# Nanobody variants against a plasmid stabilization system protein

The target was a plasmid stabilization system protein from Pseudomonadota.

Target sequence: MRLLWRPSAEEDRRAIFLYIATDNIAAAEALDDRIASCARQLLDFPGSGREGRISNTRELVIPGTRYLIVYSASQETTEIIRVLHTAQKWPPDEDSPEN

Starting nanobody, numbered sequentially: QVQLQESGGGLVQPGGSLRLSCAASGSILSSNFVGWYRQDPGKGRELVALIKPTGKRNYAGSVKGRFTISRDNAKNTVYLEMSSLKPEDTAVYYCNAFRVSGFGLLEEFWGQGTQVTVSS

In silico complex, binder last:
Amino acid sequence: MRLLWRPSAEEDRRAIFLYIATDNIAAAEALDDRIASCARQLLDFPGSGREGRISNTRELVIPGTRYLIVYSASQETTEIIRVLHTAQKWPPDEDSPEN
Amino acid sequence: QVQLQESGGGLVQPGGSLRLSCAASGSILSSNFVGWYRQDPGKGRELVALIKPTGKRNYAGSVKGRFTISRDNAKNTVYLEMSSLKPEDTAVYYCNAFRVSGFGLLEEFWGQGTQVTVSS
């Protein structure tokens, strides 16, 4: 069983860290540790999140925070897709010029 | 393109002081958060000090009371004044400027780093 972080999820962690650090560096460090810990726990309990808004994904609200983890789980791999604020728009706008 | 350039690093004895400077090629430091990170070889970067566009400052516990971050918008420069330096402050120090919302990182810039060595 492997834990993989999609680049988008690593970018989310960076953004969250910086956002909290603008107010409190120690709090930013603590939240980032908690995000990592919750992601790690999904290896043991991949079903602990709810059915995700995107097909074949699940969403776990990180207890005591306003953040959630978007992930997918297979028998061999848990992939962290995004880490989002619960008020954040998800899924993305389909008309976005990603391409 | 915005560029950040650190300067002011060097060799100093324990208990000594240094002032690091981070100069920007544009006026972005007045509208951005600016932070100083440090990194030992083989380790991750540690955020040690941060200054908001409003001028409010935050510090890591390891440097609080010894380091002071400040901003001079007229010179497009942010400073890190380091006092009571210890051998464990030895690191490459990086300047970082960014804009962030609760929903994402809007922009981020890094300098190339400046070496600080605290040794007797």

All structures and substitution effects described here were computed, not measured.

## 1. N96G and G102A

For the N96G/G102A variant, predicted affinity declined sharply, and the starting design remained the running best. Both nanobody positions lay in CDR3, where N96 had grazed target R14 and L18, and G102 target Y19 and Q88. The variant could not be placed reliably. Such marginal contacts did not explain the loss, although moving a glycine may have altered the loop's conformation.

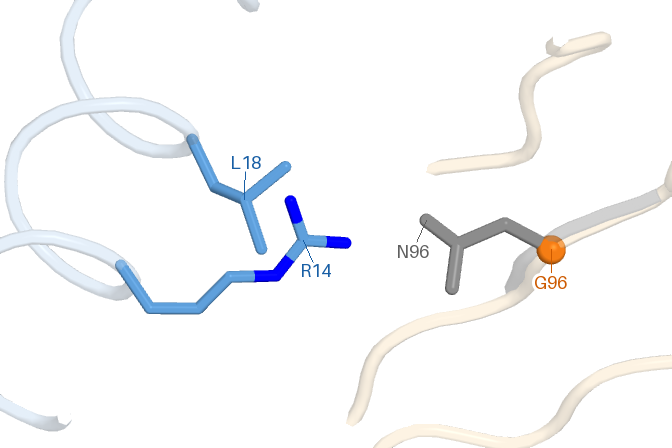
N96G overlaid on the earlier pose near target R14 and L18, with the old side chain gray, the new one orange and target residues blue. Dashes in these pictures mark polar contacts in a single prediction; the text follows the consensus of the predictions, so the two can differ.

## 2. N58S and G102M

The N58S/G102M pair left the predicted interaction essentially unchanged and was not retained. In CDR2, serine kept the contact with target I25 but lost the hydrogen bond from N58 to the backbone of target T22. In CDR3, methionine added packing against target Y19 and H85. The effects may have offset each other, or both may have been small.

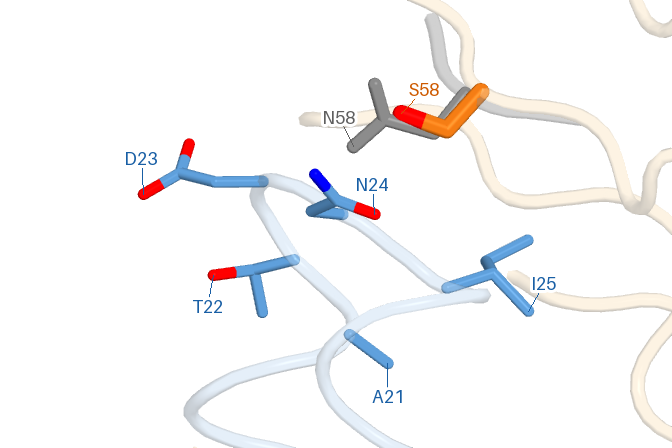
N58S with target residues A21 through I25.

## 3. Y59F and G104D

For the Y59F/G104D variant, predicted affinity stayed level with the running best, which was kept. CDR2 position 59 only brushed target I25, with or without its hydroxyl, while aspartate in CDR3 lost glycine's faint contact with target A15. Nanobody F103 gained packing on target Y19 as V100 left target A15 and Y19, and nanobody E46 approached the like-charged target E29.

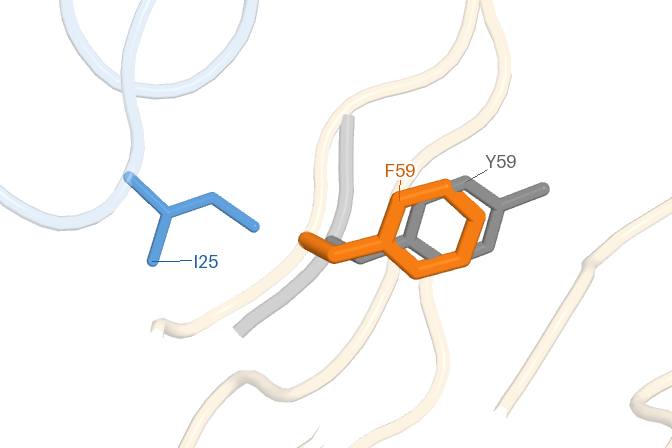
Y59F with target I25.

## 4. F103R

F103R was predicted to be inconsequential and was not adopted. In CDR3, F103 had rested against target H85, A87 and Q88, with a backbone hydrogen bond to Q88. The flexible, charged arginine formed no persistent contact. The lack of a penalty suggested that this patch contributed little in the starting design.

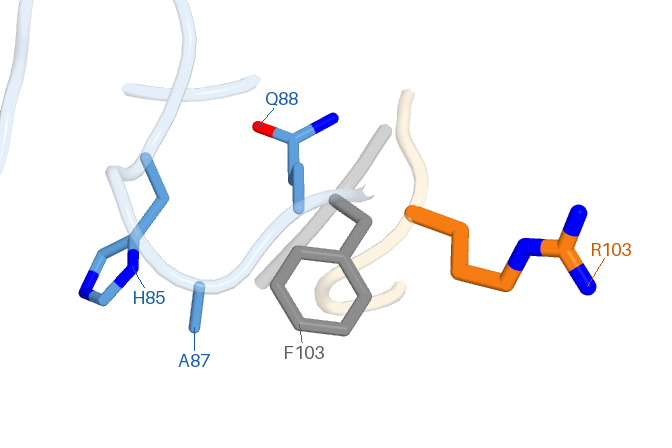
F103R with target H85, A87 and Q88.

## 5. L50I and N58F

Modelling L50I with N58F suggested much poorer binding, and both were discarded. In CDR2, L50 had packed against target A21 and T22, while N58 had hydrogen-bonded to the T22 backbone and touched target I25. No dependable pose emerged. A branched isoleucine or a bulky ring may have fitted badly against this helical surface, but their effects were not separated.

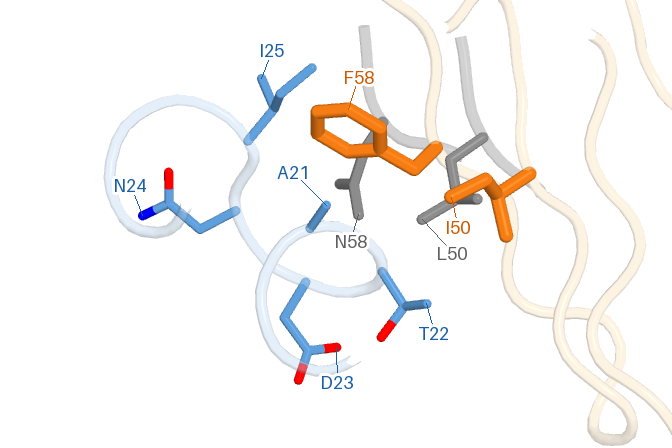
N58F and L50I with target residues A21 through I25.

## 6. L50V and F103W

L50V with F103W was predicted to benefit binding, and this variant became the running best. The shorter valine contacted target I25 instead of A21 and T22. Tryptophan kept target A87 and Q88 but lost H85 and the backbone hydrogen bond. Nanobody N58 gained contact with target D23, V100 reached target L18, and E46 neared the like-charged target E29. The gain may have reflected a resettling of the interface and could not be assigned to either substitution.

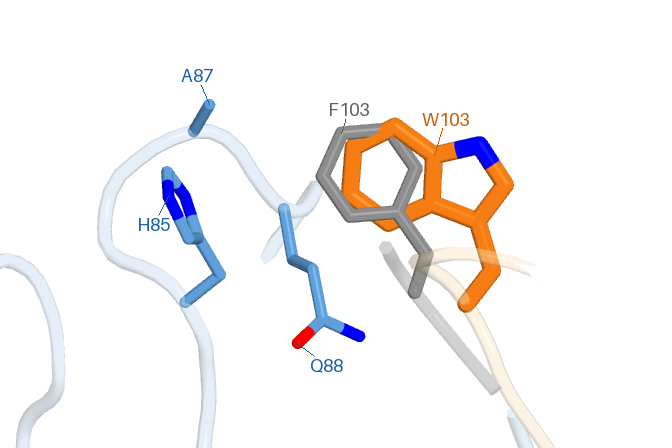
F103W with target H85, A87 and Q88.

## 7. V100Y and S101I

For the V100Y/S101I variant, computed affinity dropped steeply, so the running best stood. In CDR3, V100 had nestled against the helical target residues A15, L18 and Y19, whereas S101 had only skimmed Y19. Both replacements were larger, and crowding against the helix was a plausible cause, though no trustworthy pose was available to confirm it.

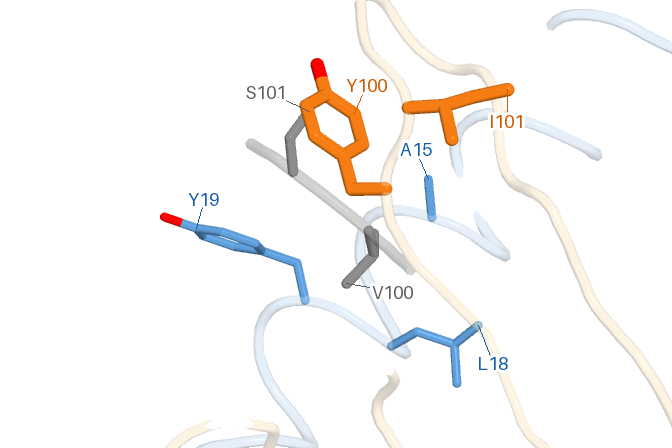
V100Y and S101I overlaid on the earlier pose near target A15, L18 and Y19.

## 8. F33N

F33N strengthened the predicted interaction and was carried into the running best. This CDR1 position packed against target T22 both before and after, so the contacts alone did not explain the improvement. A small polar amide may have suited the neighboring threonine, with its hydroxyl group, better than a large nonpolar ring.

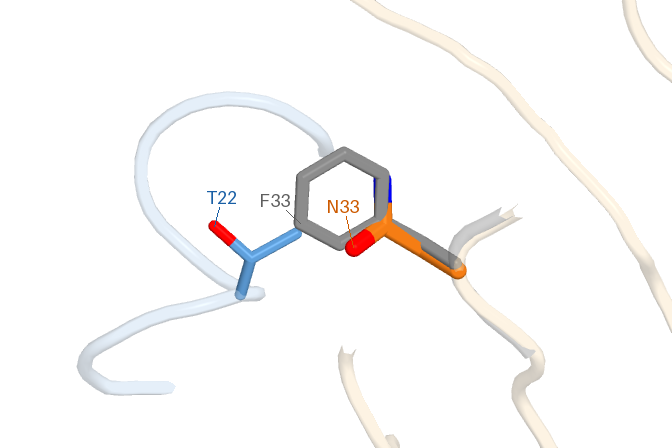
F33N with target T22.

## 9. P53T and G104V

For the P53T/G104V variant, predicted affinity rose above that of the running best, and both substitutions were kept. CDR2 position 53 stayed clear of the target, and CDR3 position 104 still only grazed target A15. Nanobody W103, however, gained packing on target I16 and Y19 and a hydrogen bond to target Y67, while V100 lost target A15 and L18. Replacing the flexible glycine may have repositioned the neighboring tryptophan, although a contribution from P53T could not be excluded.

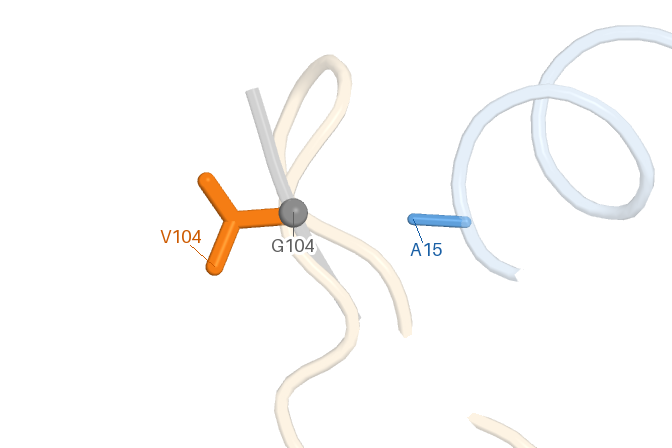
G104V with target A15.

## 10. V50S and F98L

The V50S/F98L variant was predicted to be strongly detrimental and was set aside. In the running best, nanobody V50 lay against target T22 and I25, and CDR3 residue F98 covered target L18 and T22. The variant's placement was uncertain. Both substitutions reduced nonpolar surface around T22, which may have undermined packing on the helix.

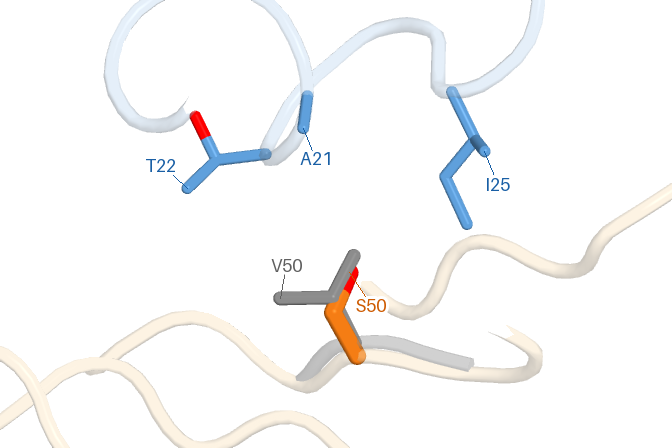
V50S overlaid on the earlier pose near target A21, T22 and I25.

## 11. W103F

Modelling W103F suggested unchanged binding, and tryptophan was retained. Nanobody W103 had contacted target I16, Y19, Y67, H85, A87 and Q88. Phenylalanine preserved all but A87 and, lacking the indole nitrogen, made no hydrogen bond to Y67. That bond therefore appeared dispensable when the surrounding packing was maintained.

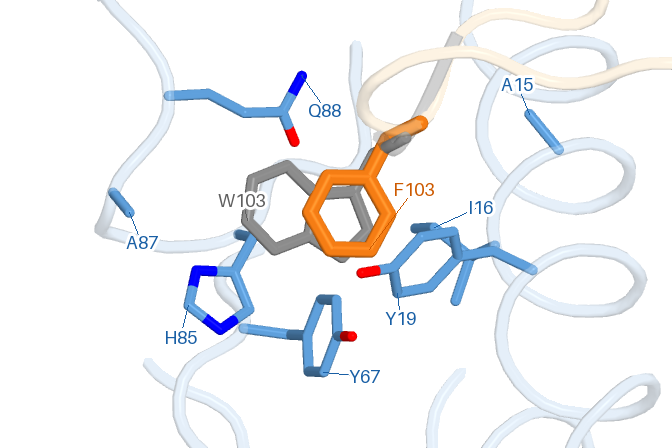
W103F with target I16, Y19, Y67, H85, A87 and Q88.

## 12. N58G and F98L

N58G with F98L was expected to be highly unfavorable relative to the running best, and neither was adopted. Nanobody N58 had rested on target D23, and F98 on target L18 and T22. No reliable complex was obtained. This second large loss involving F98L pointed toward a need for the aromatic ring, although the substitution was never tested alone.

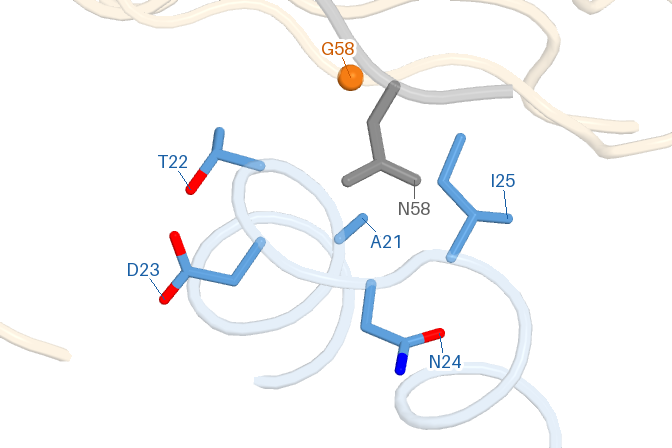
N58G with target residues A21 through I25.

## 13. N33W and L105Q

For the N33W/L105Q variant, predicted affinity declined markedly, leaving the running best in place. Nanobody N33 had touched target T22, and CDR3 residue L105 had packed against target A15 and L18. The binding mode was unresolved. Tryptophan restored bulk where a smaller residue had been favored, and glutamine brought a polar group to a nonpolar patch, so either could have been responsible.

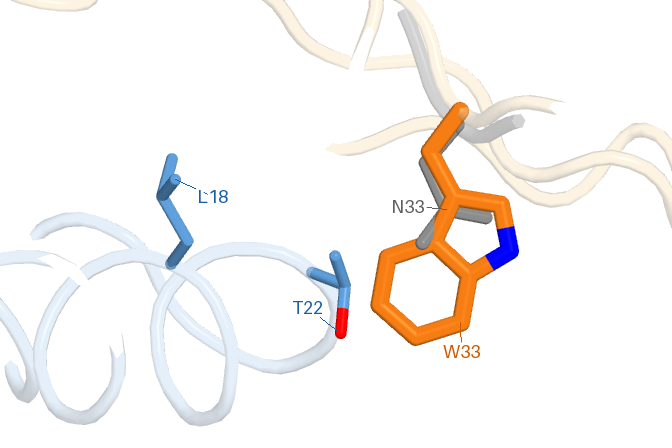
N33W with target L18 and T22.

## 14. W103T and L105E

The W103T/L105E pair greatly weakened the predicted interaction and was dropped. The pose shifted, and threonine kept only a glancing contact with target Q88 in place of tryptophan's broad packing and hydrogen bond. Glutamate lost leucine's hold on target A15 and L18, consistent with the cost of placing a charge against nonpolar side chains. The share due to each substitution was unknown.

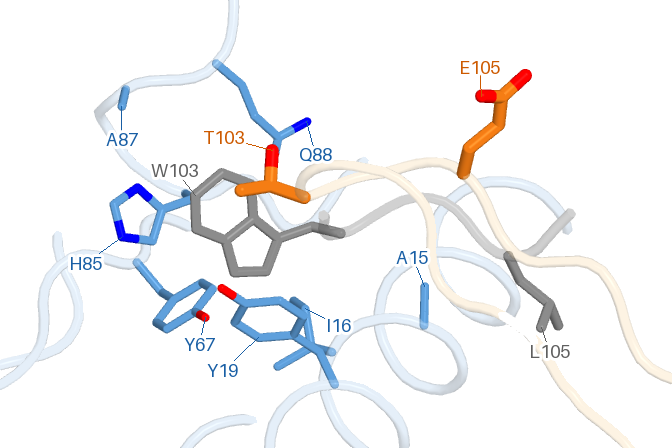
W103T and L105E with target A15, I16, Y19, Y67, H85, A87 and Q88.

## 15. E108S

For the E108S variant, predicted affinity fell below that of the running best, so glutamate was kept. This CDR3 residue had formed a salt bridge with target R14, which the short, neutral serine could not replace. The hydrogen bond from nanobody framework residue Y37 to R14 also disappeared, suggesting that E108 held the arginine in position for both interactions.

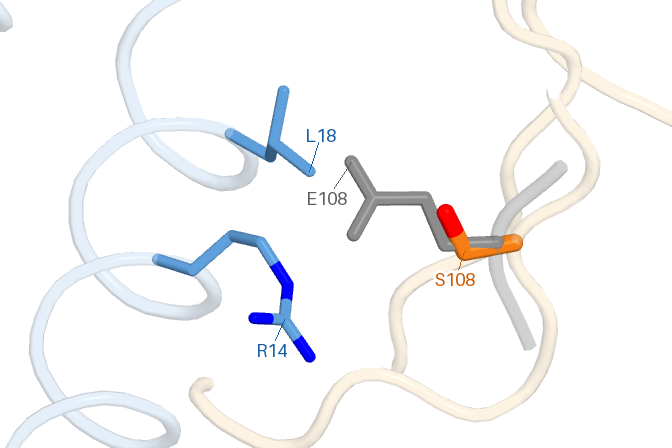
E108S with target R14 and L18.

## 16. N58R and F98K

The N58R/F98K variant was predicted to be severely detrimental and was not retained. Nanobody N58 had contacted target D23, and F98 target L18 and T22. Arginine might in principle have paired with D23, but no credible pose was found. Lysine removed the ring and introduced a charge beside L18, a plausible but unisolated cause of the loss.

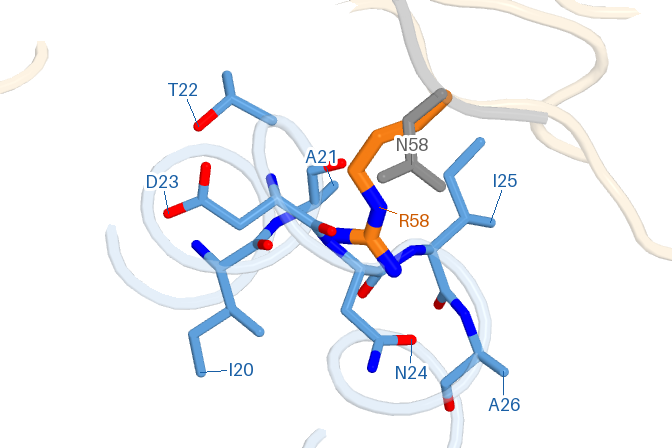
N58R overlaid on the earlier pose near target residues I20 through A26.

## 17. N33Y and N58S

Modelling N33Y with N58S suggested poorer binding, and both asparagines were kept. Tyrosine still packed against target T22, whereas serine exchanged the contact with target D23 for faint ones along A21 through I25. N58S had been tolerated in variant 2 and F33N had helped, so the returning ring seemed the likelier cause, although variant 2 had a different background.

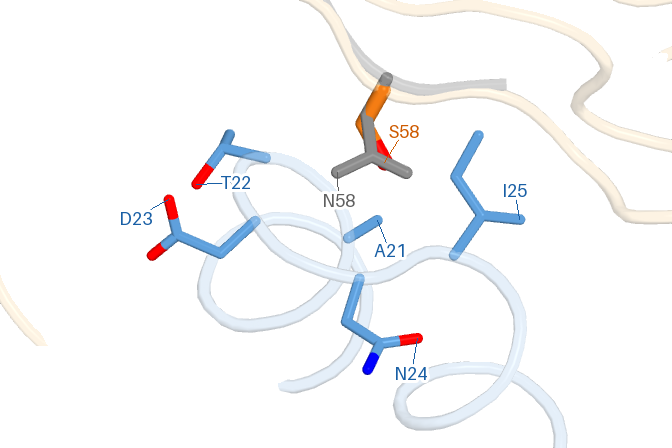
N58S with target residues A21 through I25.

## 18. V50L and W103L

V50L with W103L was predicted to be neutral relative to the running best, which was kept. L50 contacted target A21 and T22 rather than T22 and I25. L103 retained target I16, Y19, H85 and Q88 but lost Y67 and A87. Nanobody N58 picked up target I25, while N33 left target T22 and V100 left target Y19. The interface appeared to accommodate this redistribution of packing.

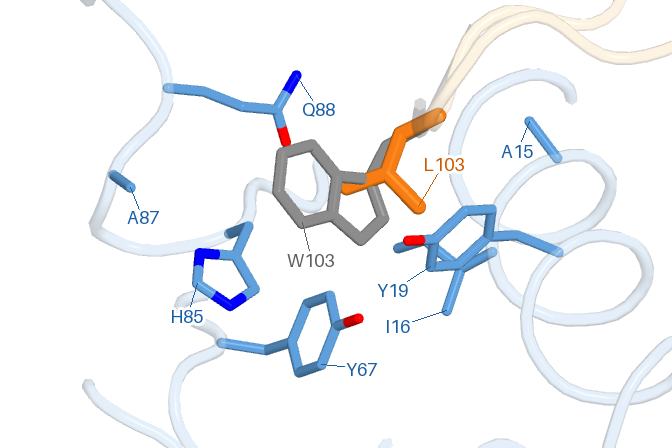
W103L with target I16, Y19, Y67, H85, A87 and Q88.

## 19. W103L

For the W103L variant, predicted affinity held steady, and the substitution was not adopted. Leucine packed against target I16, Y19 and H85 without reaching Y67, A87 or Q88, so an aromatic ring appeared unnecessary here. Comparison with variant 18 also implied that valine and leucine were interchangeable at nanobody position 50 in this background.

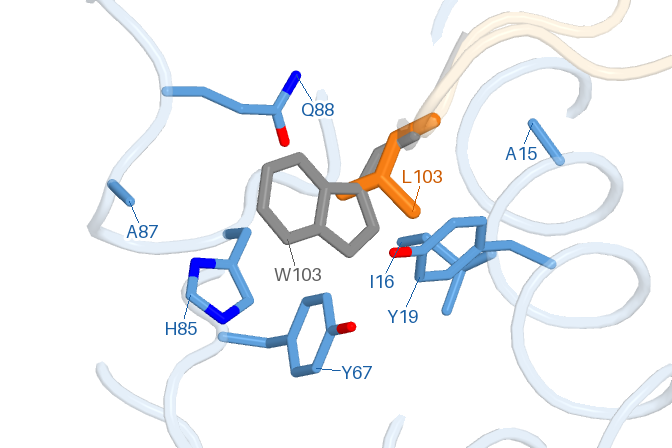
W103L with target I16, Y19, Y67, H85, A87 and Q88.

## Final design and target preferences

The best design overall was variant 9, carrying F33N, L50V, P53T, F103W and G104V. Its interface was modelled with confidence, and its predicted binding was far better than that of the starting nanobody.

Final sequence: QVQLQESGGGLVQPGGSLRLSCAASGSILSSNNVGWYRQDPGKGRELVAVIKTTGKRNYAGSVKGRFTISRDNAKNTVYLEMSSLKPEDTAVYYCNAFRVSGWVLLEEFWGQGTQVTVSS

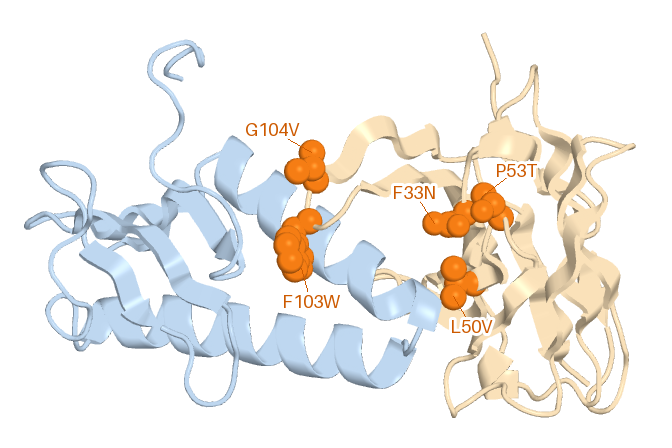
The final complex, with the target pale blue, the nanobody pale orange and side chains that differ from the start as orange spheres.

The predictions favored nonpolar coverage of the target's helical surface from A15 to I25. Nanobody F98 covered target L18 and T22, L105 covered A15 and L18, V100 met Y19, and framework L47, which was never varied, met F17 and I25. Valine or leucine served at nanobody position 50. At position 103, tryptophan, phenylalanine and leucine were comparable in the final background, all reaching target I16, Y19 and H85.

Polar contacts flanked this surface. The predictions favored an acidic side chain at nanobody position 108, pairing with target R14 alongside Y37, and a small polar asparagine at position 33 beside target T22. Nanobody K52, also never varied, formed a salt bridge with target D23, which N58 contacted as well. T53 and V104 helped as a pair, apparently indirectly.

The clearest changes to avoid were removing the E108 charge and placing an aromatic ring at nanobody position 33. On the weaker evidence of paired substitutions, the predictions also disfavored replacing F98, putting polar or charged residues at position 105, introducing serine or isoleucine at position 50, enlarging positions 100 and 101, and combining N96G with G102A.